Engineer: How does a nanobody grip a surface where acidic and basic side chains crowd together, with only a few leucines and alanines among them?

Analyst: That is the problem this site on a ribosomal subunit interface protein, from the unclassified Parcubacteria group, poses: a charge that suits one neighbor may repel the next. Every structure and binding outcome here is a prediction from a modeled interface, not a measurement.

Engineer: These are the sequences, each numbered sequentially rather than by an antibody scheme.

Target: MVIKLKGTQLELTPAIEQYVRQKLDSVRRLIVRIDASNVAEADVEIERTTRHHRRGLVYRAEINLALPKELLRAEALSEDIRLAVNEATEELRRQIKKYKAKLETQFRQARKINT

Starting nanobody: QVQLVESGGGLVQPGGSLRLSCAASGSDFSRSDKGWYRQAPGKQRELVAHIKRFGNTYYADSVKGRFTISRDNAKNTVYLQMNSLKPEDTAVYYCNEVDPSIRSYSVSDPDVYSSWGQGTQVTVSS

Predicted structure:
Amino acid sequence: MVIKLKGTQLELTPAIEQYVRQKLDSVRRLIVRIDASNVAEADVEIERTTRHHRRGLVYRAEINLALPKELLRAEALSEDIRLAVNEATEELRRQIKKYKAKLETQFRQARKINT
Amino acid sequence: QVQLVESGGGLVQPGGSLRLSCAASGSDFSRSDKGWYRQAPGKQRELVAHIKRFGNTYYADSVKGRFTISRDNAKNTVYLQMNSLKPEDTAVYYCNEVDPSIRSYSVSDPDVYSSWGQGTQVTVSS
């Protein structure tokens, strides 16, 4: 899995970059069988928003995961950069599980038609 | 309120090129993710290309390296440059826009799109 990381209105420190890579390792493990060629791409954006009307939710994390036949998006806002990354990662994992279940259902249906 | 109008389709020989355009009105063009889908006769709609509001792009494997999606926020237009066209590229091509209120989604889920164009026919035949 290739990870591309972008900061918007903030500087990404090496510590934040390391944290993102550690959190996305759980994503990599979850997709290992559906990305056998290791060509999946995760585009990660972390943004400091300029709007302060909702105090405490100043960071946005967005993850776009490109799979062989699907593109998944997850987004979370939080008071803390690491918490935003965690929440977006957990949402992405939920989307991956939903996608894997959809694939399994499609295989079952295709086998019924052929039998 | 959002209206999407595709243009630039036509008949082309194999190996040829076409450029599709999608003009948008009635929306904040710069705030939404956009895409191109296609539907061949008797088949389901399939993703062709998707572009994020910040410019990141994604392509179906069948078109990767041959097709290029781009956006011009000043003209409220999304483009699909199609090169090295093949007979299997024959379809009606639709542009679409993701509902900006949806934070998490899969691009294959048709329910996340707030708008679809009427489509433009592309025919690749000798």
């Amino acid at each position: 899995m290739v990870i591309k990381l972008k900061g918007t209105q903030l500087e990404l420190t090496p510590a934040i970059e390391q944290y993102v890579r550690q959190k996305l390792d759980s994503v990599r493990r979850l997709i290992v069988r559906i990305d056998a060629s290791n060509v999946a791409e995760a585009d990660v954006e972390i943004e400091r928003t300029t709007r302060h009307h909702r105090r405490g939710l100043v960071y946005r994390a967005e993850i776009n995961l490109a799979l062989p036949k699907e593109l998944l998006r997850a987004e979370a806002l939080s008071e803390d950069i690491r918490l935003a990354v965690n929440e977006a990662t957990e949402e992405l994992r939920r989307q991956i599980k939903k996608y894997k279940a959809k694939l399994e259902t499609q295989f079952r249906q295709a086998r019924k038609i052929n039998t | 309120q959002v209206q999407l109008v595709e243009s630039g389709g036509g008949l082309v020989q194999p190996g040829g090129s076409l450029r599709l355009s999608c003009a948008a009105s009635g929306s904040d063009f710069s705030r939404s993710d956009k895409g191109w889908y296609r539907q061949a006769p008797g088949k389901q709609r399939e993703l062709v290309a998707h572009i994020k509001r910040f410019g990141n792009t994604y392509y179906a494997d069948s078109v990767k390296g041959r097709f290029t999606i781009s956006r011009d926020n000043a003209k409220n237009t999304v483009y699909l440059q199609m090169n090295s066209l093949k007979p299997e590229d024959t379809a009606v091509y639709y542009c679409n826009e993701v509902d900006p209120s949806i934070r998490s989604y899969s691009v294959s889920d048709p329910d996340v799109y707030s708008s679809w164009g009427q489509g433009t026919q592309v025919t690749v035949s000798s």

Changes are always in the nanobody, and each mutant is compared with the parent, the best design so far. What happens with F54W and N56D in CDR2, plus S104I in CDR3?

Analyst: Computed binding goes down sharply. In the parent, F54 rests on target E45, N56 grazes target D43, and S104 hydrogen-bonds to the backbone of target E75. The mutant has no reliable pose, so any explanation, such as D56 repelling D43, is a guess.

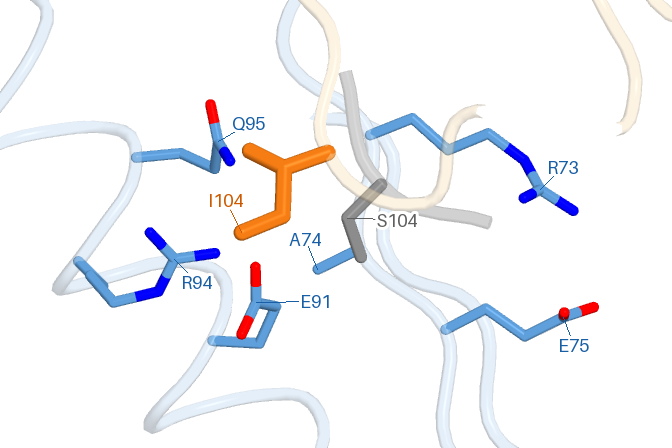
S104I laid onto the parent's pose near target E75 and E91, with the old side chain gray, the new one orange and target residues blue. Each close-up shows one of several predicted models, with close polar atoms joined by dashes; some don't hold up in repeat predictions, and the text doesn't count them.

Engineer: And K52V, in CDR2?

Analyst: Computed binding goes up, and this becomes the parent. The lysine hydrogen-bonds to target N64 but puts a positive charge near target R73. Valine gives up the bond and still packs against N64. Removing the repulsion probably outweighs that loss.

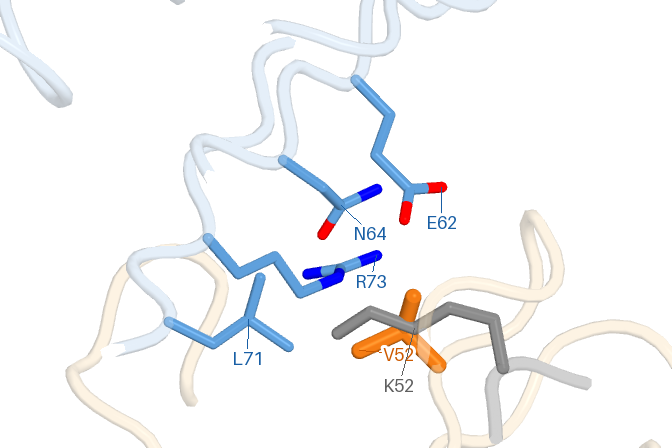
K52V beside target N64, L71 and R73.

Engineer: What about F54I with S106T, in CDR3?

Analyst: Computed binding holds steady, so the parent stays. F54 lies against target K6, D43 and E45, whereas isoleucine meets E45 and E62. Threonine turns the serine's glancing contacts with target E70 and L72 into packing, without a net gain for the pair.

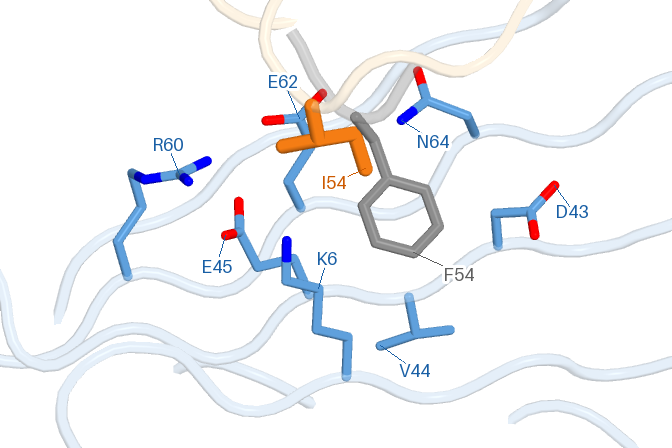
F54I among target K6, D43, E45 and E62.

Engineer: How does S104Y fare?

Analyst: It sends computed binding far down. Tyrosine keeps the packing on target A74 and E91 and reaches Q95, but loses the serine's hydrogen bond to the E75 backbone. Next door, nanobody R103 loses its salt bridge to target E75 and its contact with L77. The ring seems too bulky for this spot.

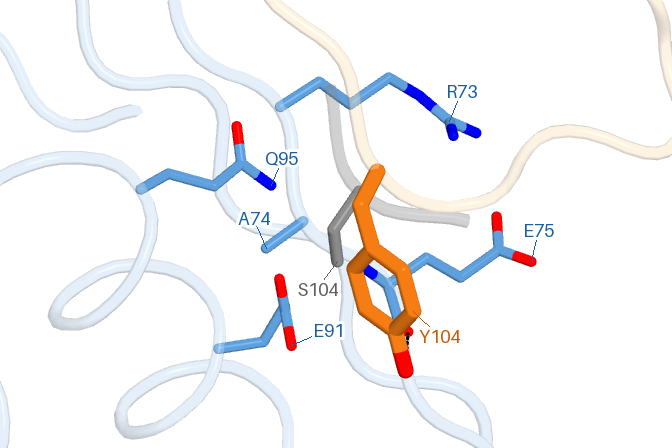
S104Y near target A74, E75, E91 and Q95.

Engineer: Suppose we combine V52I, R103K and Y105L.

Analyst: Computed binding goes down a long way. Isoleucine adds contact with target L71, and leucine keeps the tyrosine's backbone pairing with target R73. Lysine, though still positive, lacks the arginine's salt bridge to target E75, backbone bond to R73 and packing on L77. Those losses are plausible causes, but no change is isolated.

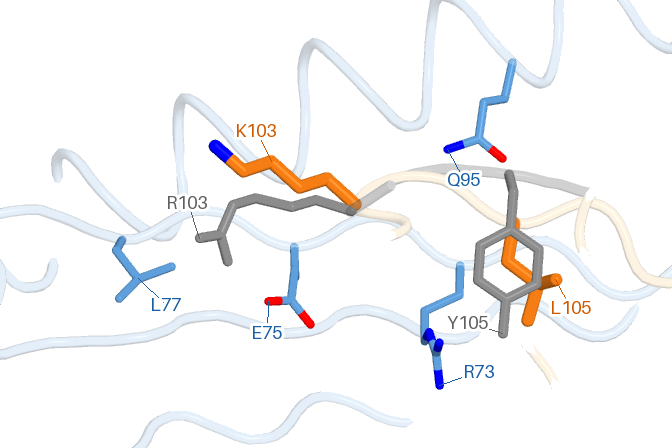
R103K and Y105L near target R73, E75 and L77.

Engineer: What do histidines in CDR2 do, R53H with F54H?

Analyst: They leave computed binding about level. R53 forms salt bridges with target E45 and E47 but sits near the positive R60; histidine only brushes target R73 and E75. H54 trades the phenylalanine's contacts for a hydrogen bond and packing with target R60. Gains and losses may cancel, and the parent stays.

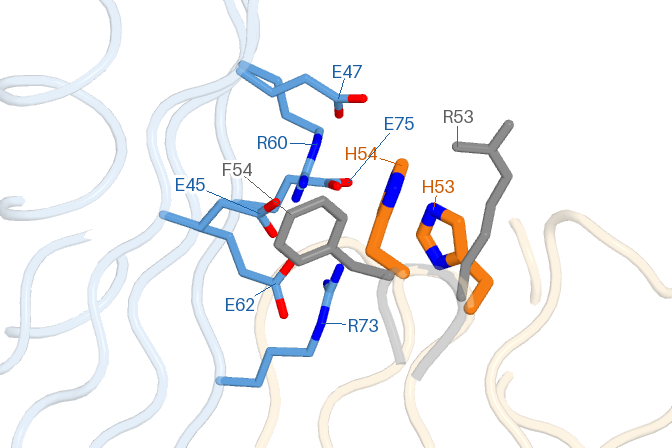
R53H and F54H near target E45, E47 and R60, with the old binder laid onto the new pose.

Engineer: And N56I and Y58M in CDR2, together with S104G?

Analyst: Computed binding goes up, and all three are carried forward. Isoleucine extends the asparagine's contact with target D43 to N64 and L71. Methionine still lies on target E70 and L71, without the tyrosine's bond to the K69 backbone. Glycine gives up the serine's contacts, and its backbone hydrogen-bonds to E91 and Q95 on the target helix. Nonpolar packing and a closer approach could both help, but the credit belongs to the set.

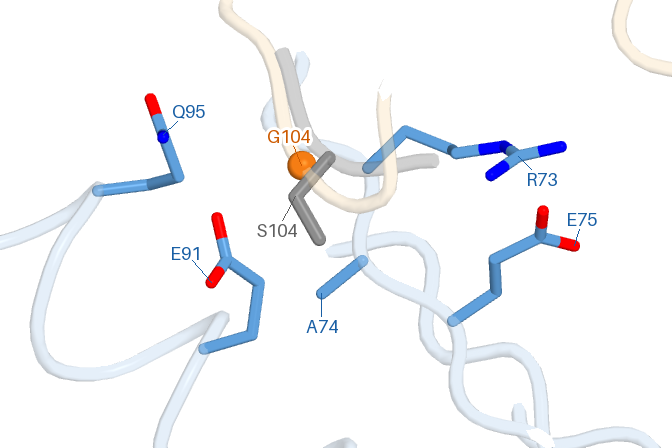
S104G near target E75, E91 and Q95.

Engineer: What follows from V52S, I102L and R103S?

Analyst: A large drop: computed binding goes down. Serine at 52 loses the valine's packing on target N64, and leucine at 102, in CDR3, loses a faint contact with target E75. Serine at 103 keeps the backbone pairing with E75 but lacks the arginine's packing on target E91. The blame cannot be divided from this mutant.

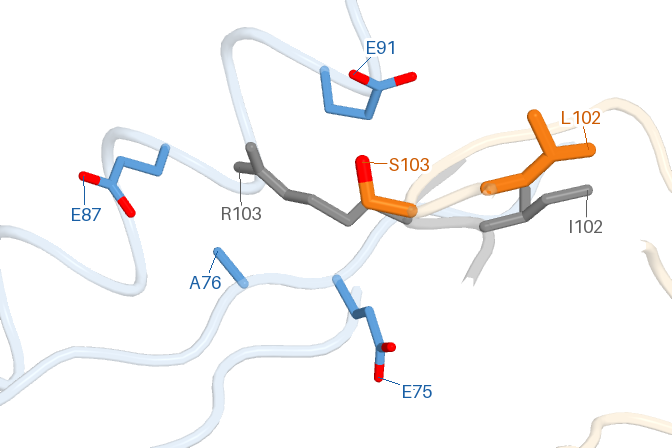
R103S and I102L near target E75, E87 and E91.

Engineer: And R103S alone?

Analyst: By itself it takes computed binding steeply down. The pose shifts, the backbone pairs with target R73 instead of E75, and the packing on E91 disappears. In CDR2, R53 loses its salt bridge to target E47 and finds E62. The long side chain at 103 apparently helps hold the whole nanobody in register.

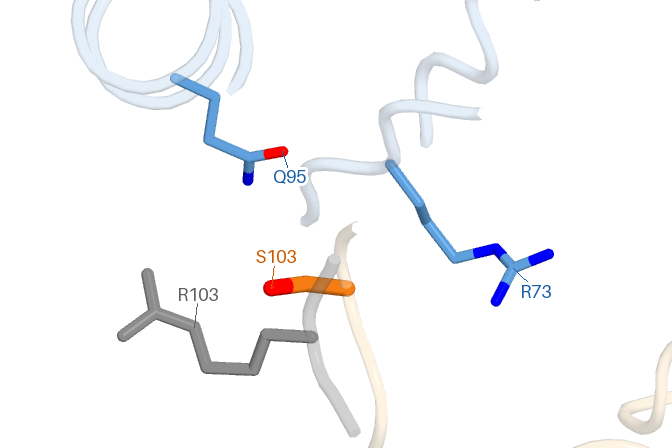
R103S near target R73 and Q95, with the old binder laid onto the new pose.

Engineer: What about G104S with S108G, both in CDR3?

Analyst: Computed binding goes down heavily. Serine at 104 recovers its earlier contacts in place of the glycine's bonds to target E91 and Q95. Glycine at 108 keeps a backbone bond to target E70 but loses the hydroxyl's bonds to E70 and K102. Either change could be responsible.

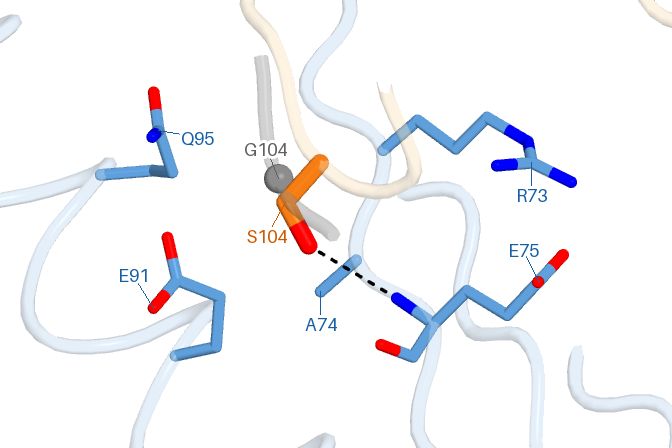
G104S near target A74, E75, E91 and Q95.

Engineer: How does S108N compare?

Analyst: Computed binding is essentially unchanged, and the parent stays. Asparagine still hydrogen-bonds to target E70 and exchanges K102 for the backbone of K69. Nanobody M58 gains contact with K69, while V107 loses a backbone bond to E70. It looks like an even swap.

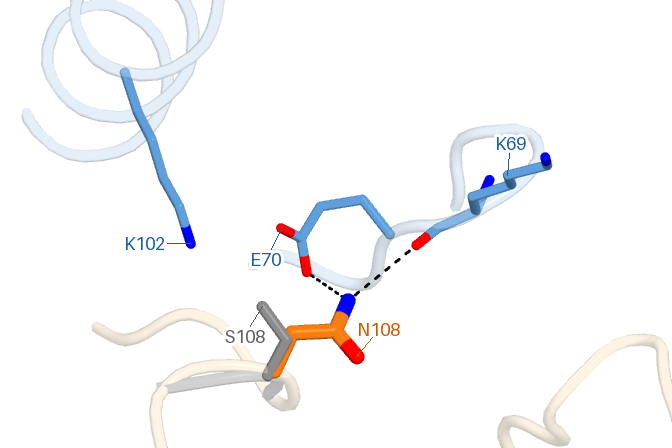
S108N beside target K69, E70 and K102.

Engineer: And R53S?

Analyst: Computed binding barely moves, so it is not kept. Serine only skims target E62, shedding the arginine's salt bridge to E47 along with its packing and repulsion at R60. R31, in the nanobody's CDR1, takes over both charge interactions, which may explain the indifference.

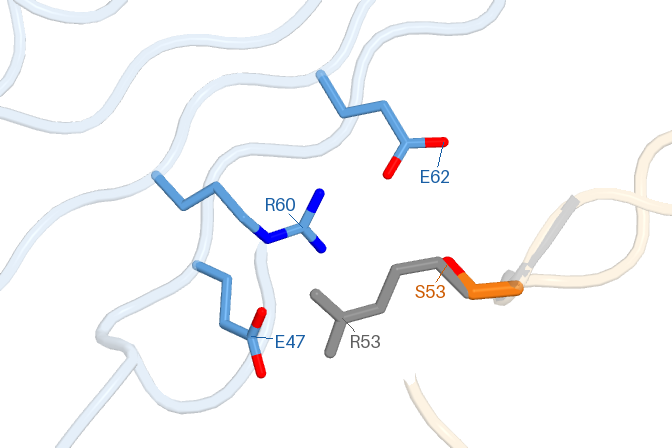
R53S near target E47, R60 and E62.

Engineer: What if F54G accompanies S108N?

Analyst: Then computed binding goes up, giving a new parent. Asparagine bonds to target K69 and E70 as before, while glycine abandons the phenylalanine's packing on E45 and E62 and makes no lasting contact. Since S108N alone is neutral, F54G appears to matter, alone or in combination. The contacts don't explain why; perhaps glycine eases the CDR2 turn.

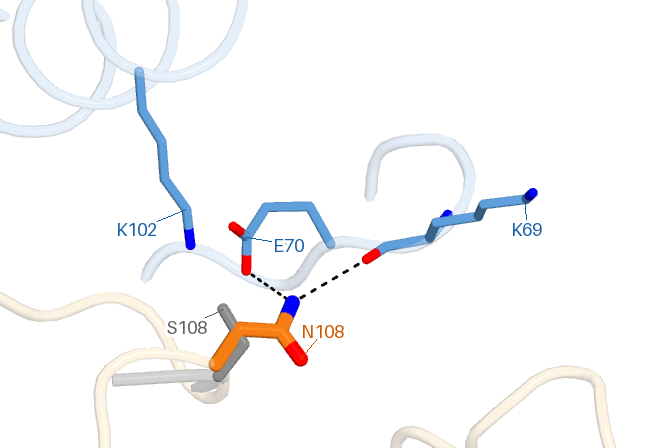
S108N beside target K69, E70 and K102, in the mutant that also carries F54G.

Engineer: What does N108I do?

Analyst: Computed binding goes down by a wide margin. Isoleucine rests against target E70 but cannot replace the amide's hydrogen bonds to E70 and the K69 backbone. Salt bridges also vanish, from nanobody D109 to target K98 and from R53 to target E47. This charged corner seems to need a polar partner.

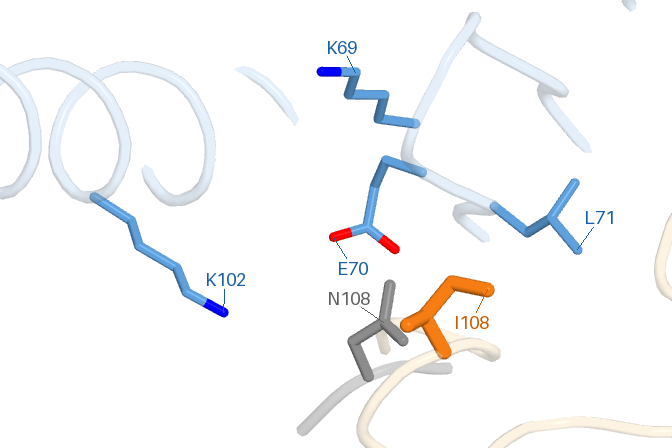
N108I near target K69, E70 and K102.

Engineer: And R53H, I56G and R103S together?

Analyst: They bring computed binding far down. Histidine loses the salt bridge to target E47, and glycine loses the packing on target D43 and N64. Serine lacks the arginine's salt bridge to target E87 and packing on E91. R103S is costly alone in an earlier parent, so it is a likely contributor.

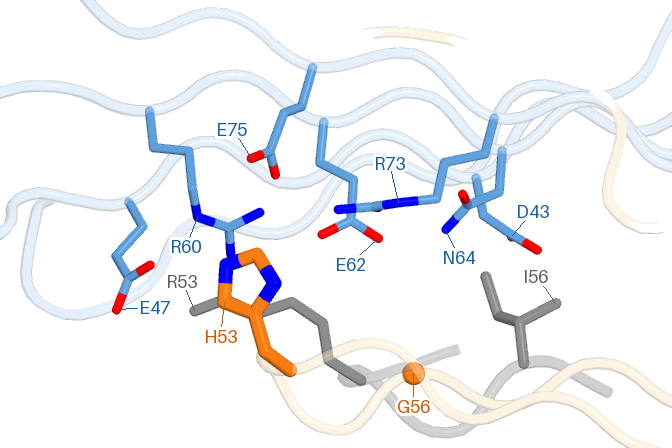
R53H and I56G near target D43, E47, R60 and N64.

Engineer: How about I56V with N108W?

Analyst: Computed binding again goes down sharply. Valine preserves the contacts with target D43 and N64 and adds L71. Tryptophan keeps a bond to the target's K69 backbone but merely packs on E70, and nanobody R103 leaves target E91. The lost bond to E70 echoes N108I, though valine may share the blame.

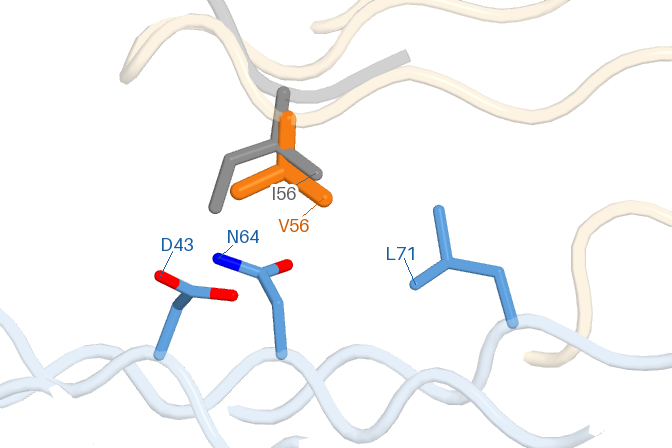
I56V against target D43, N64 and L71.

Engineer: And G104P?

Analyst: With proline, computed binding goes down greatly. The glycine's backbone bond to target Q95 gives way to packing on L72, and the pose shifts, pulling nanobody D33 off target R73 and M58 off target E70. Proline has no backbone NH and restricts the loop's shape, either of which could matter.

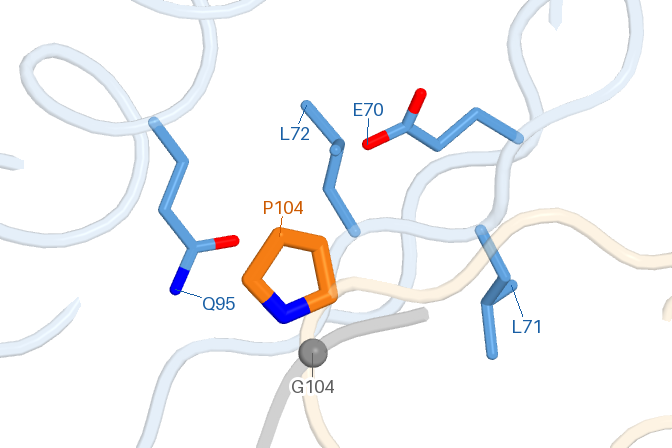
G104P near target L72 and Q95, with the old binder laid onto the new pose.

Engineer: What comes of R53Y with Y105R?

Analyst: Computed binding goes down drastically. In the parent, R53 bridges to target E47, and Y105 lies along target R73, pairing with its backbone. The mutant yields no trustworthy pose. An arginine at 105 might repel R73, but that remains conjecture.

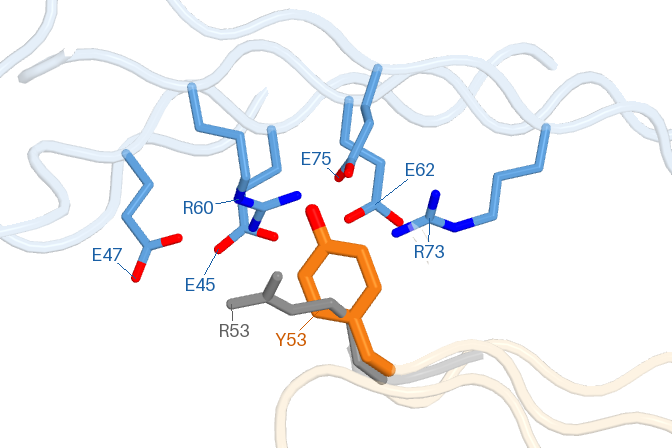
R53Y laid onto the parent's pose near target E47, R60 and R73.

Engineer: Which design is best overall?

Analyst: The one carrying K52V, F54G, N56I, Y58M, S104G and S108N. Its computed binding is far above the start's, and its interface is confidently modeled.

Final nanobody: QVQLVESGGGLVQPGGSLRLSCAASGSDFSRSDKGWYRQAPGKQRELVAHIVRGGITMYADSVKGRFTISRDNAKNTVYLQMNSLKPEDTAVYYCNEVDPSIRGYSVNDPDVYSSWGQGTQVTVSS

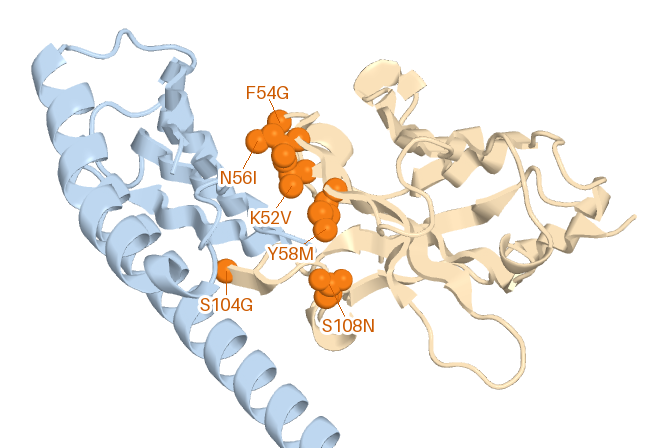
The whole final complex, with the target pale blue, the nanobody pale orange and side chains that differ from the start as orange spheres.

Engineer: So what does this target want from a binder?

Analyst: The predictions favor a CDR3 that runs along the target's strand, with the backbones of 103, 105 and 107 paired to target E75, R73 and L71. They favor arginine at 103, reaching target E87 and E91, and a small residue at 104, with glycine in the best design. Position 108 suits a compact polar side chain, serine or asparagine, that hydrogen-bonds to target E70.

In CDR2, they favor valine over lysine at 52, with nonpolar side chains at 56 and 58 covering target D43, N64 and L71. Position 53 is more forgiving, and 54 needs no side chain. Nanobody D33 and D109 pair with target R73 and K98, though neither is varied here.

The predictions argue against lysine at 52 beside target R73, a short side chain at 103, bulk or proline at 104, and a hydrophobic side chain at 108.